# Fitting a minibinder to a bacterial DUF2267 protein

How does a small protein cover a surface where oily side chains lie beside histidines and charges? Burying nonpolar groups is generally favorable, but a polar group that loses its water needs a new partner. This mostly helical site on a bacterial DUF2267 domain-containing protein poses that problem.

Target sequence: MSATGLEVFDTTIHKTHSWLKEIMETLGIEDRHRAYMALRAVLHALRDRLTVEETAQLAAELPMLIRGLFYEGWDPTGKPLKERHKEAFLAHVARELKTPSGPALDPEAATRAVFKVLSQKVSQGEIRDVLNLLPKEIRELWLQG

The binder has 71 residues and meets the site with two helices and the loop between them.

Starting binder: MTEREKRVKDALEFLRFLAEVVRSPGGFFPVGSEEDYNEFKKSAAKVVMEEFGVSREEAERLLERVEREMQ

Modelled complex:
Amino acid sequence: MSATGLEVFDTTIHKTHSWLKEIMETLGIEDRHRAYMALRAVLHALRDRLTVEETAQLAAELPMLIRGLFYEGWDPTGKPLKERHKEAFLAHVARELKTPSGPALDPEAATRAVFKVLSQKVSQGEIRDVLNLLPKEIRELWLQG
Amino acid sequence: MTEREKRVKDALEFLRFLAEVVRSPGGFFPVGSEEDYNEFKKSAAKVVMEEFGVSREEAERLLERVEREMQ
């Protein structure tokens, strides 16, 4: 008998691999750690601009491992952030992309790649709800990317 | 680098990512018991075998390496 892990772990690990692969393809990179950094940074910046209710609703559609990453370090106090300009959003992403090893990814490219995978993997109804909460300039990063 | 070396390197990078995500402080992961973690490792080995074309022995060696790195 093949001794392998639980199906729920199989599923979430496969889905996580798929999300990272899609991000790598969109960015044209082979560095999986960089794709992970992009995913983490953008999900955190997005999360902090959602209401508590919408954060929970989006999280429910994320693979289990990615949901954990989405919630990492979350402080719902004072959320959603009131910053309306894309420059503030991209600065947030840039702060989380910084690494001591090598040049960081372009924050706008990272943002557009993660938004693309969210649109591909999350239900259209949930994406619409998220977009309706976002300031116009951030919504345009999603729609025009 | 040979094709095999590339597959092993890619598998190792994915396993490092999984270890980092599972151990992130403040995350909401169901992998909180040693039993759950052992099952998670079995699933990780299975997935890297399937997705990266590495052998079971290679997957297990890579997991052991990642665990040492995280200590």

All structures and effects here are computed and judged at the predicted interface, rather than measured. Each variant is made from, and compared with, the working design, meaning the best so far. Mutations are always in the binder.

## The first helix and the loop

What happens with Phe17 to Met and Phe28 to Trp? In the first helix, Phe17 rests against target Thr16, Leu20 and Tyr36; in the loop, Phe28 meets target Tyr71.

Prediction: The pair is advantageous and enters the working design. Met17 keeps Thr16 and Tyr36, while Trp28 stays on Tyr71. Methionine's flexibility or tryptophan's broader ring may improve the fit.

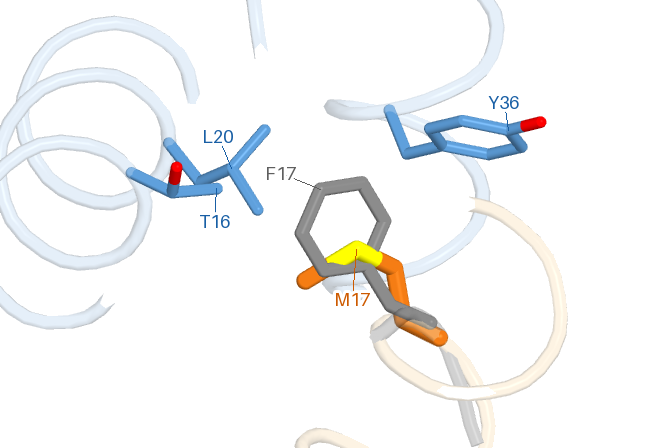
Phe17 to Met beside target Thr16, Leu20 and Tyr36, with the old side chain gray, the new orange and target residues blue. The close-ups each come from a single predicted structure, whose polar contacts are dashed; the text counts only contacts that most of the models share.

What about Phe14 to Leu with Ser24 to Met? Phe14 spans target Ile13, His17, Leu20 and Arg32, and the loop's Ser24 hydrogen-bonds to target Glu72.

Prediction: This variant is damaging. Leu14 reaches only His17 and Arg32; Met24 touches target Leu69 and Glu72 without the hydrogen bond. These losses apparently outweigh a new bond between binder Glu51 and target His17.

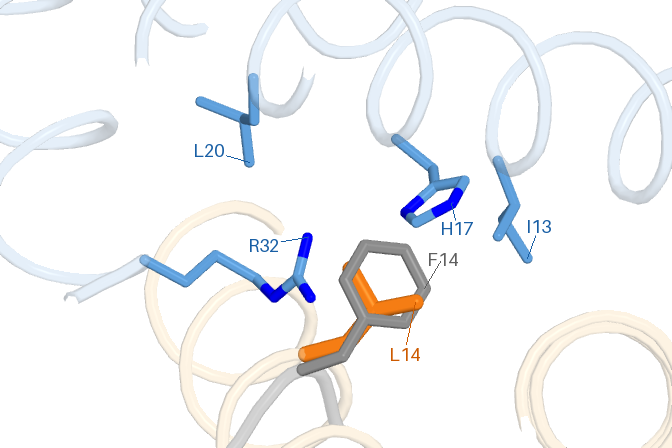
Phe14 to Leu among target Ile13, His17, Leu20 and Arg32.

## Around target Phe9, Leu65 and Tyr36

How do Trp28 to Phe and Ser43 to Thr fare? Trp28 lies on target Tyr71, while Ser43, in the second helix, touches target Phe9 and hydrogen-bonds to Asp10 and the Leu6 backbone.

Prediction: Together they are damaging. Phe28 only grazes target Gly68. Thr43 contacts target Phe9, Asp10 and Ile13 but loses the hydrogen bonds, perhaps because its extra methyl group turns the hydroxyl away.

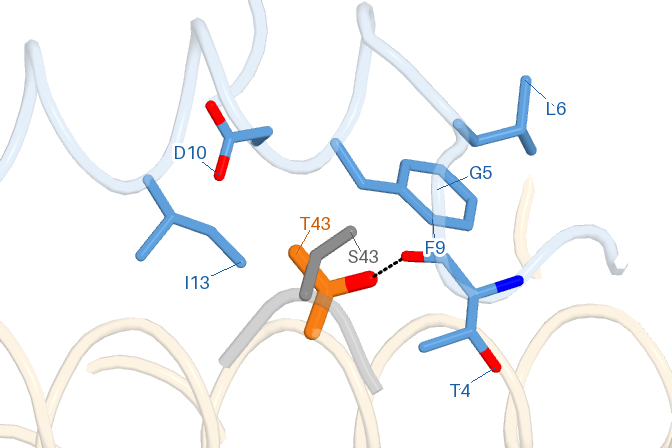
Ser43 to Thr near target Leu6, Phe9, Asp10 and Ile13.

What follows from Phe29 to Tyr and Phe40 to Tyr? The loop's Phe29 contacts target Phe9, Met64 and Leu65; the second helix's Phe40 contacts target Phe9, Ile13 and Leu65.

Prediction: The effect is strongly damaging. Tyr29 merely brushes Leu65, and Tyr40 loses it. The added hydroxyls probably suit this oily patch poorly.

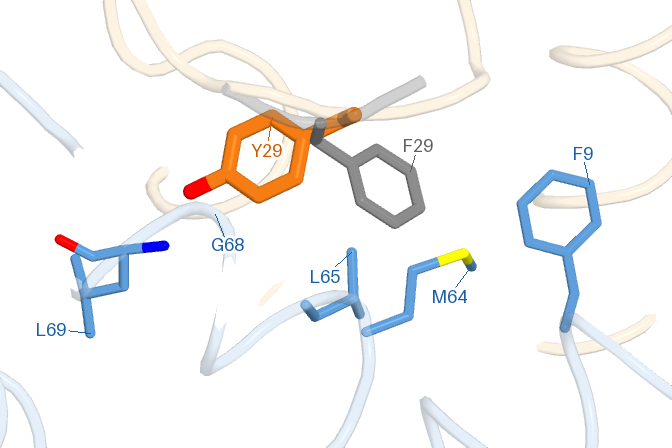
Phe29 to Tyr near target Phe9, Met64 and Leu65.

And Val21 to Ala with Trp28 to Phe? Val21, in the first helix, touches target Tyr36, Leu65 and Leu69, and Trp28 touches target Tyr71.

Prediction: The pair is tolerated, with essentially no change, and is not kept. Ala21 retains both leucines, Phe28 retains Tyr71, and binder Phe29 gains target Thr12. This suggests that Thr43 was the larger problem when Phe28 appeared earlier.

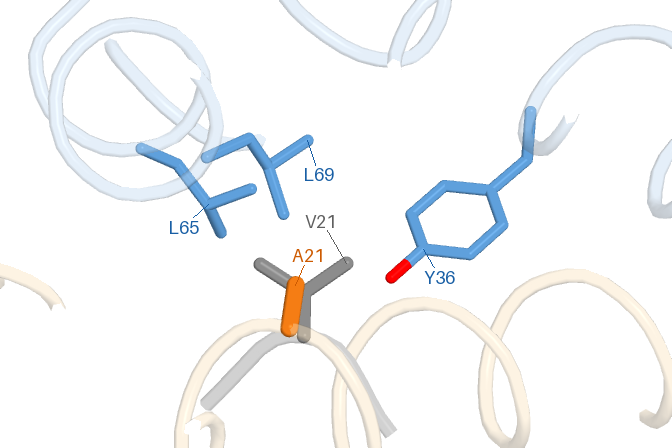
Val21 to Ala beside target Tyr36, Leu65 and Leu69.

What do Glu20 to Trp and Ser24 to Tyr do? Glu20 leans on target Tyr36, and Ser24 hydrogen-bonds to target Glu72.

Prediction: They are severely damaging. Trp20 hardly reaches Tyr36, and Tyr24 finds no lasting partner. The bulky rings may be unable to lie against this surface.

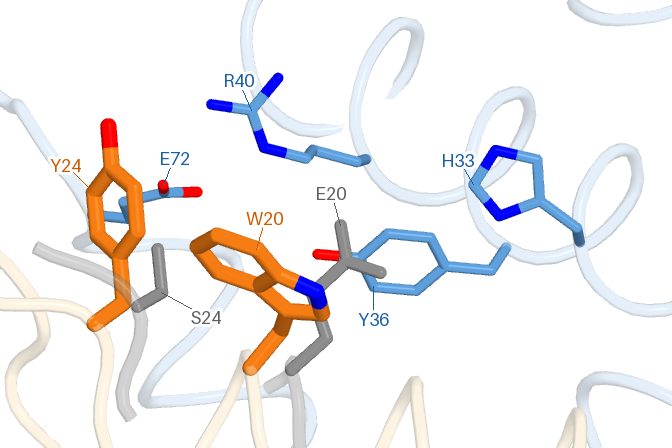
Glu20 to Trp and Ser24 to Tyr near target His33, Tyr36, Arg40 and Glu72.

## The histidines and the nonpolar patch

What comes of Glu50 to Ser and Glu51 to Gln? Both second-helix glutamates hydrogen-bond to target His14, and Glu51 also lies against target His17.

Prediction: This change is damaging. Ser50 disengages, Gln51 keeps only His17, and binder Val47 loses His14 too. Carboxylates are plausibly better partners for that histidine.

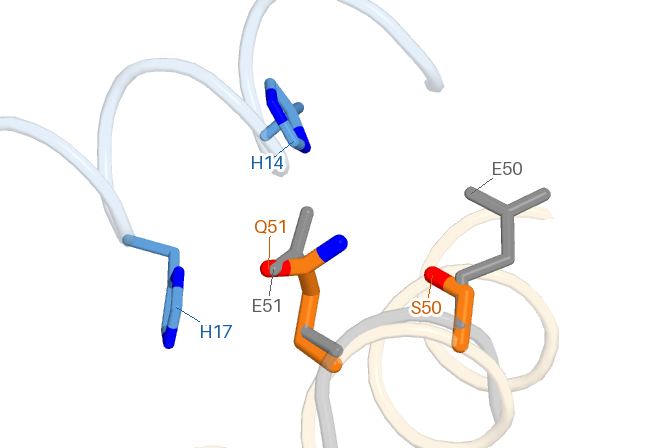
Glu50 to Ser and Glu51 to Gln beside target His14 and His17.

How about Phe14 to Val with Ala44 to Met? Phe14 covers target Ile13, His17, Leu20 and Arg32, while Ala44, in the second helix, just skims Ile13.

Prediction: The combination is strongly damaging. The binder cannot be placed reliably, so its new contacts are unknown. Valine may leave a cavity, or methionine may crowd its neighbors.

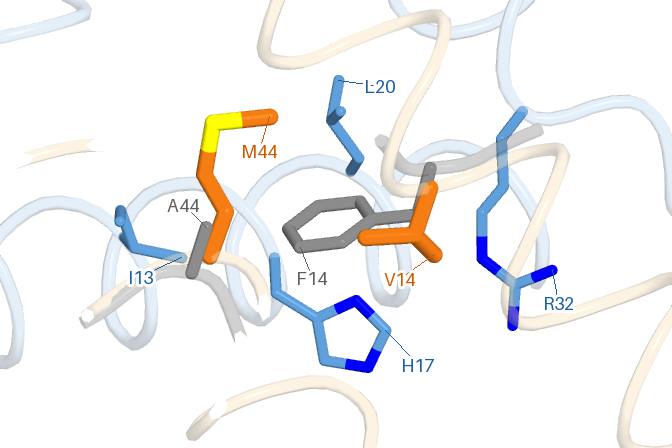
Phe14 to Val and Ala44 to Met with target Ile13, His17, Leu20 and Arg32.

What about Val21 to Asp and Phe40 to Leu? Both touch target Leu65, with Val21 also reaching target Tyr36 and Leu69, and Phe40 reaching target Phe9 and Ile13.

Prediction: These are highly damaging, and the binder's position is uncertain. Burying aspartate's charge beside leucines is a likely cost, as is losing the aromatic ring.

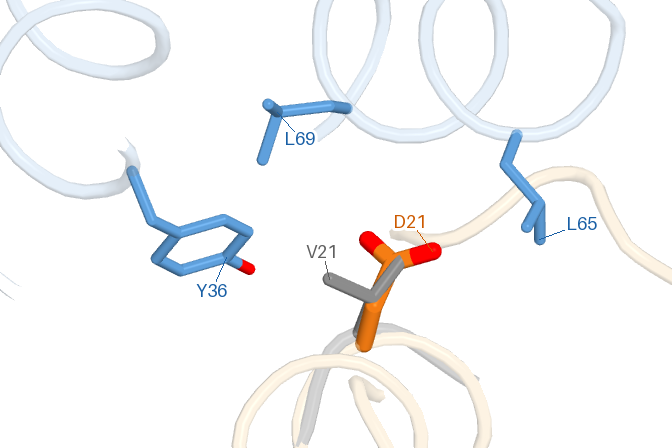
Val21 to Asp with target Tyr36, Leu65 and Leu69.

How does the design respond to Phe14 to Ala and Phe29 to Tyr? Phe14 sits among target Ile13, His17, Leu20 and Arg32, and Phe29 among target Phe9, Met64 and Leu65.

Prediction: The result is severely damaging, with no trustworthy placement. Every variant that shrinks Phe14 has suffered, which suggests its ring matters, although each carried another mutation.

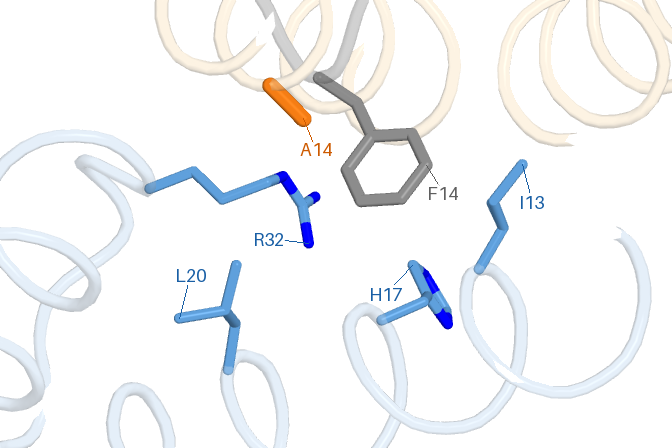
Phe14 to Ala, overlaid on the earlier pose, with target Ile13, His17, Leu20 and Arg32.

## The loop and the interface margins

What is the effect of Phe29 to Ser and Asp36 to Pro? Phe29 bridges target Phe9, Met64 and Leu65, while Asp36, early in the second helix, grazes Phe9.

Prediction: It is strongly damaging. Ser29 holds no steady contact, and Pro36 stays marginal. Lost nonpolar coverage or proline's backbone constraints could be responsible.

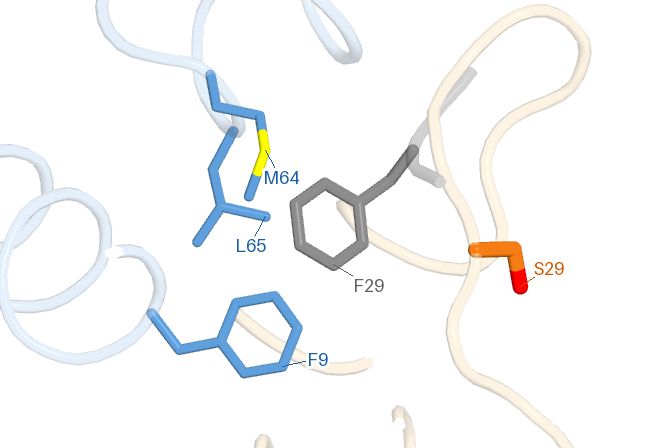
Phe29 to Ser near target Phe9, Met64 and Leu65.

What about Val22 to Ile, in the first helix, with Asp36 to Glu? The old residues only brush target Leu65 and Phe9, respectively.

Prediction: These mutations are advantageous, and both are carried forward. Their contacts remain just as faint and do not explain the gain.

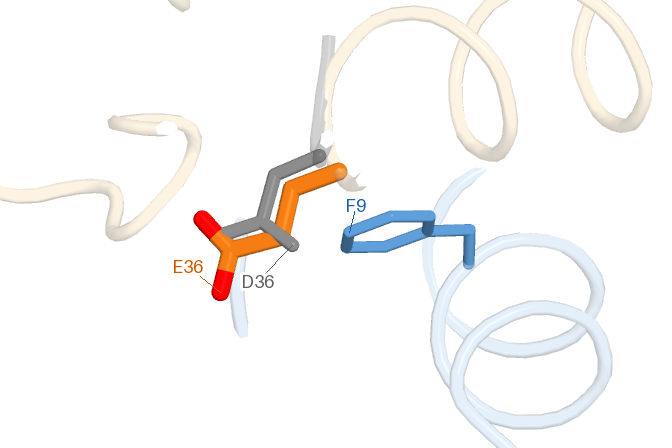
Asp36 to Glu near target Phe9.

How do Trp28 to Glu and Ser43 to Ile fare? Trp28 rests on target Tyr71, and Ser43 hydrogen-bonds to target Asp10 and the Leu6 backbone.

Prediction: The pair is highly damaging and yields no dependable complex. Isoleucine lacks a hydroxyl and, like threonine, branches near the backbone, so position 43 may be cramped. The new charge at 28 could also contribute.

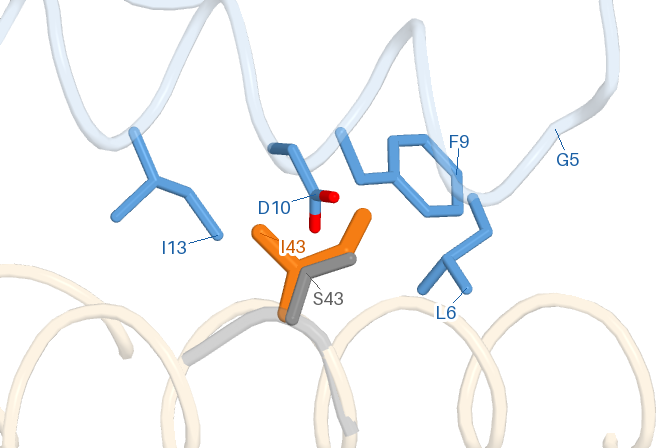
Ser43 to Ile, overlaid on the earlier pose, with target Leu6, Phe9, Asp10 and Ile13.

What happens with Lys6 to Asn and Glu36 to Phe? Lys6, in the first helix, forms a salt bridge with target Glu30, while Glu36 skims target Phe9.

Prediction: On balance, they are damaging. Phe36 settles against Phe9, but the salt bridge disappears, and binder Pro30 and Val31 lose target Met64 and Phe9, respectively. The new ring may displace the loop.

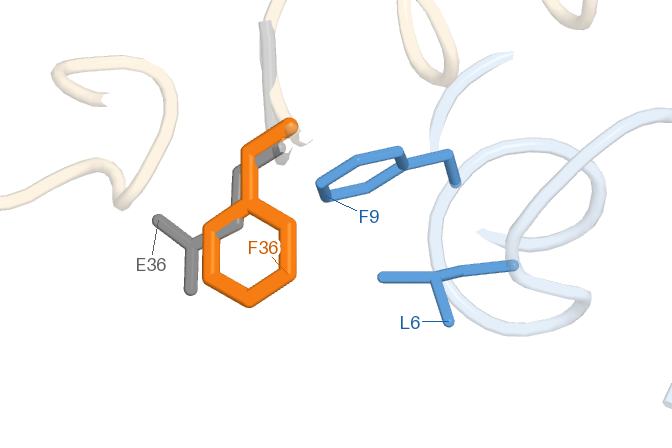
Glu36 to Phe beside target Leu6 and Phe9.

And Trp28 to Phe with Phe29 to Val? In the working design, these loop neighbors touch target Tyr71 and Leu65, respectively.

Prediction: This variant is advantageous and becomes the working design. Phe28 has no persistent contact, and Val29 lightly brushes target Met64, Leu65 and Gly68. Elsewhere, binder Phe14 gains target Thr16 and binder Ser24 settles against target Glu72, while binder Glu20 loses a hydrogen bond to target His33. A slimmer loop might let the binder seat better, though the contacts give no clear explanation.

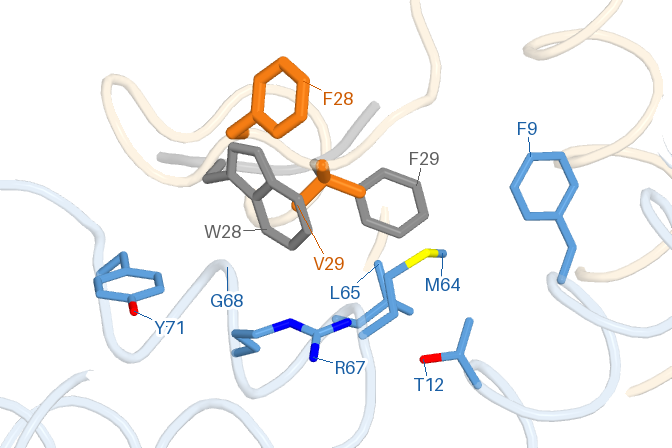
Trp28 to Phe and Phe29 to Val near target Met64, Leu65, Gly68 and Tyr71.

## Charged positions along the helices

What do Glu13 to Arg and Glu51 to Asp do? Glu13 grazes target His33; Glu51 hydrogen-bonds to target His14 and lies against both His14 and His17.

Prediction: They are strongly damaging. Arg13 has no stable partner, and Asp51 hydrogen-bonds to both histidines but no longer lies against His14. Binder Glu20 regains its bond to His33, while binder Phe14 loses target Thr16. The added hydrogen bonds evidently do not compensate, though the contacts hardly explain so large a drop.

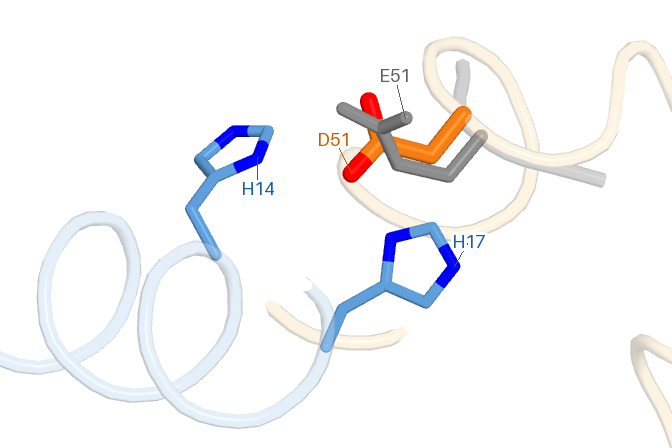
Glu51 to Asp beside target His14 and His17.

What about Glu39 to Arg and Lys46 to Gln in the second helix? Glu39 contacts target Leu6 and Phe9, and Lys46 forms a salt bridge with target Asp10.

Prediction: The outcome is severely damaging. Arg39 keeps the same partners, but Gln46 only skims target Ser2. The lost salt bridge is a likely cause, though the charge reversal at 39 may share the blame.

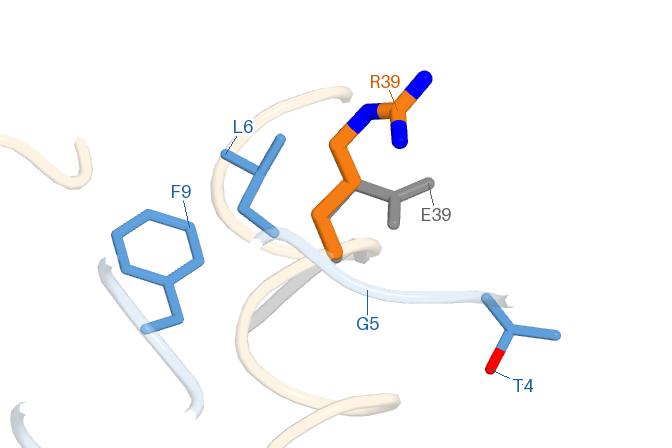
Glu39 to Arg near target Thr4, Gly5, Leu6 and Phe9.

## What this target wants

The best design carries Phe17 to Met, Val22 to Ile, Phe29 to Val and Asp36 to Glu, with position 28 back at Phe. It is predicted to be far better than the start, and its interface is modelled with confidence.

Final binder: MTEREKRVKDALEFLRMLAEVIRSPGGFVPVGSEEEYNEFKKSAAKVVMEEFGVSREEAERLLERVEREMQ

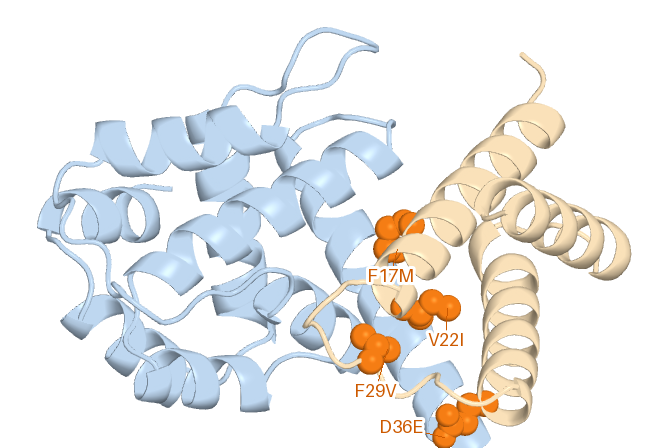
The final complex, with the target pale blue, the binder pale orange and side chains that differ from the start as orange spheres.

Because mutations came in pairs, preferences at single positions are inferences. The predictions favor a nonpolar center: binder Phe14 across target Ile13, His17 and Leu20, binder Phe40 on target Phe9 and Leu65, Met at 17, and a small nonpolar residue at 21. The loop can do without a large ring at 29, where valine serves.

Around that center, they favor specific polar partners: binder Ser43 and Lys46 for target Asp10, binder Glu50 and Glu51 for target His14, and binder Lys6 for target Glu30. They argue against shrinking Phe14, putting hydroxyls or charge into the oily patch, branching at 43, adding bulk at 20 and 24, and giving up the salt bridges.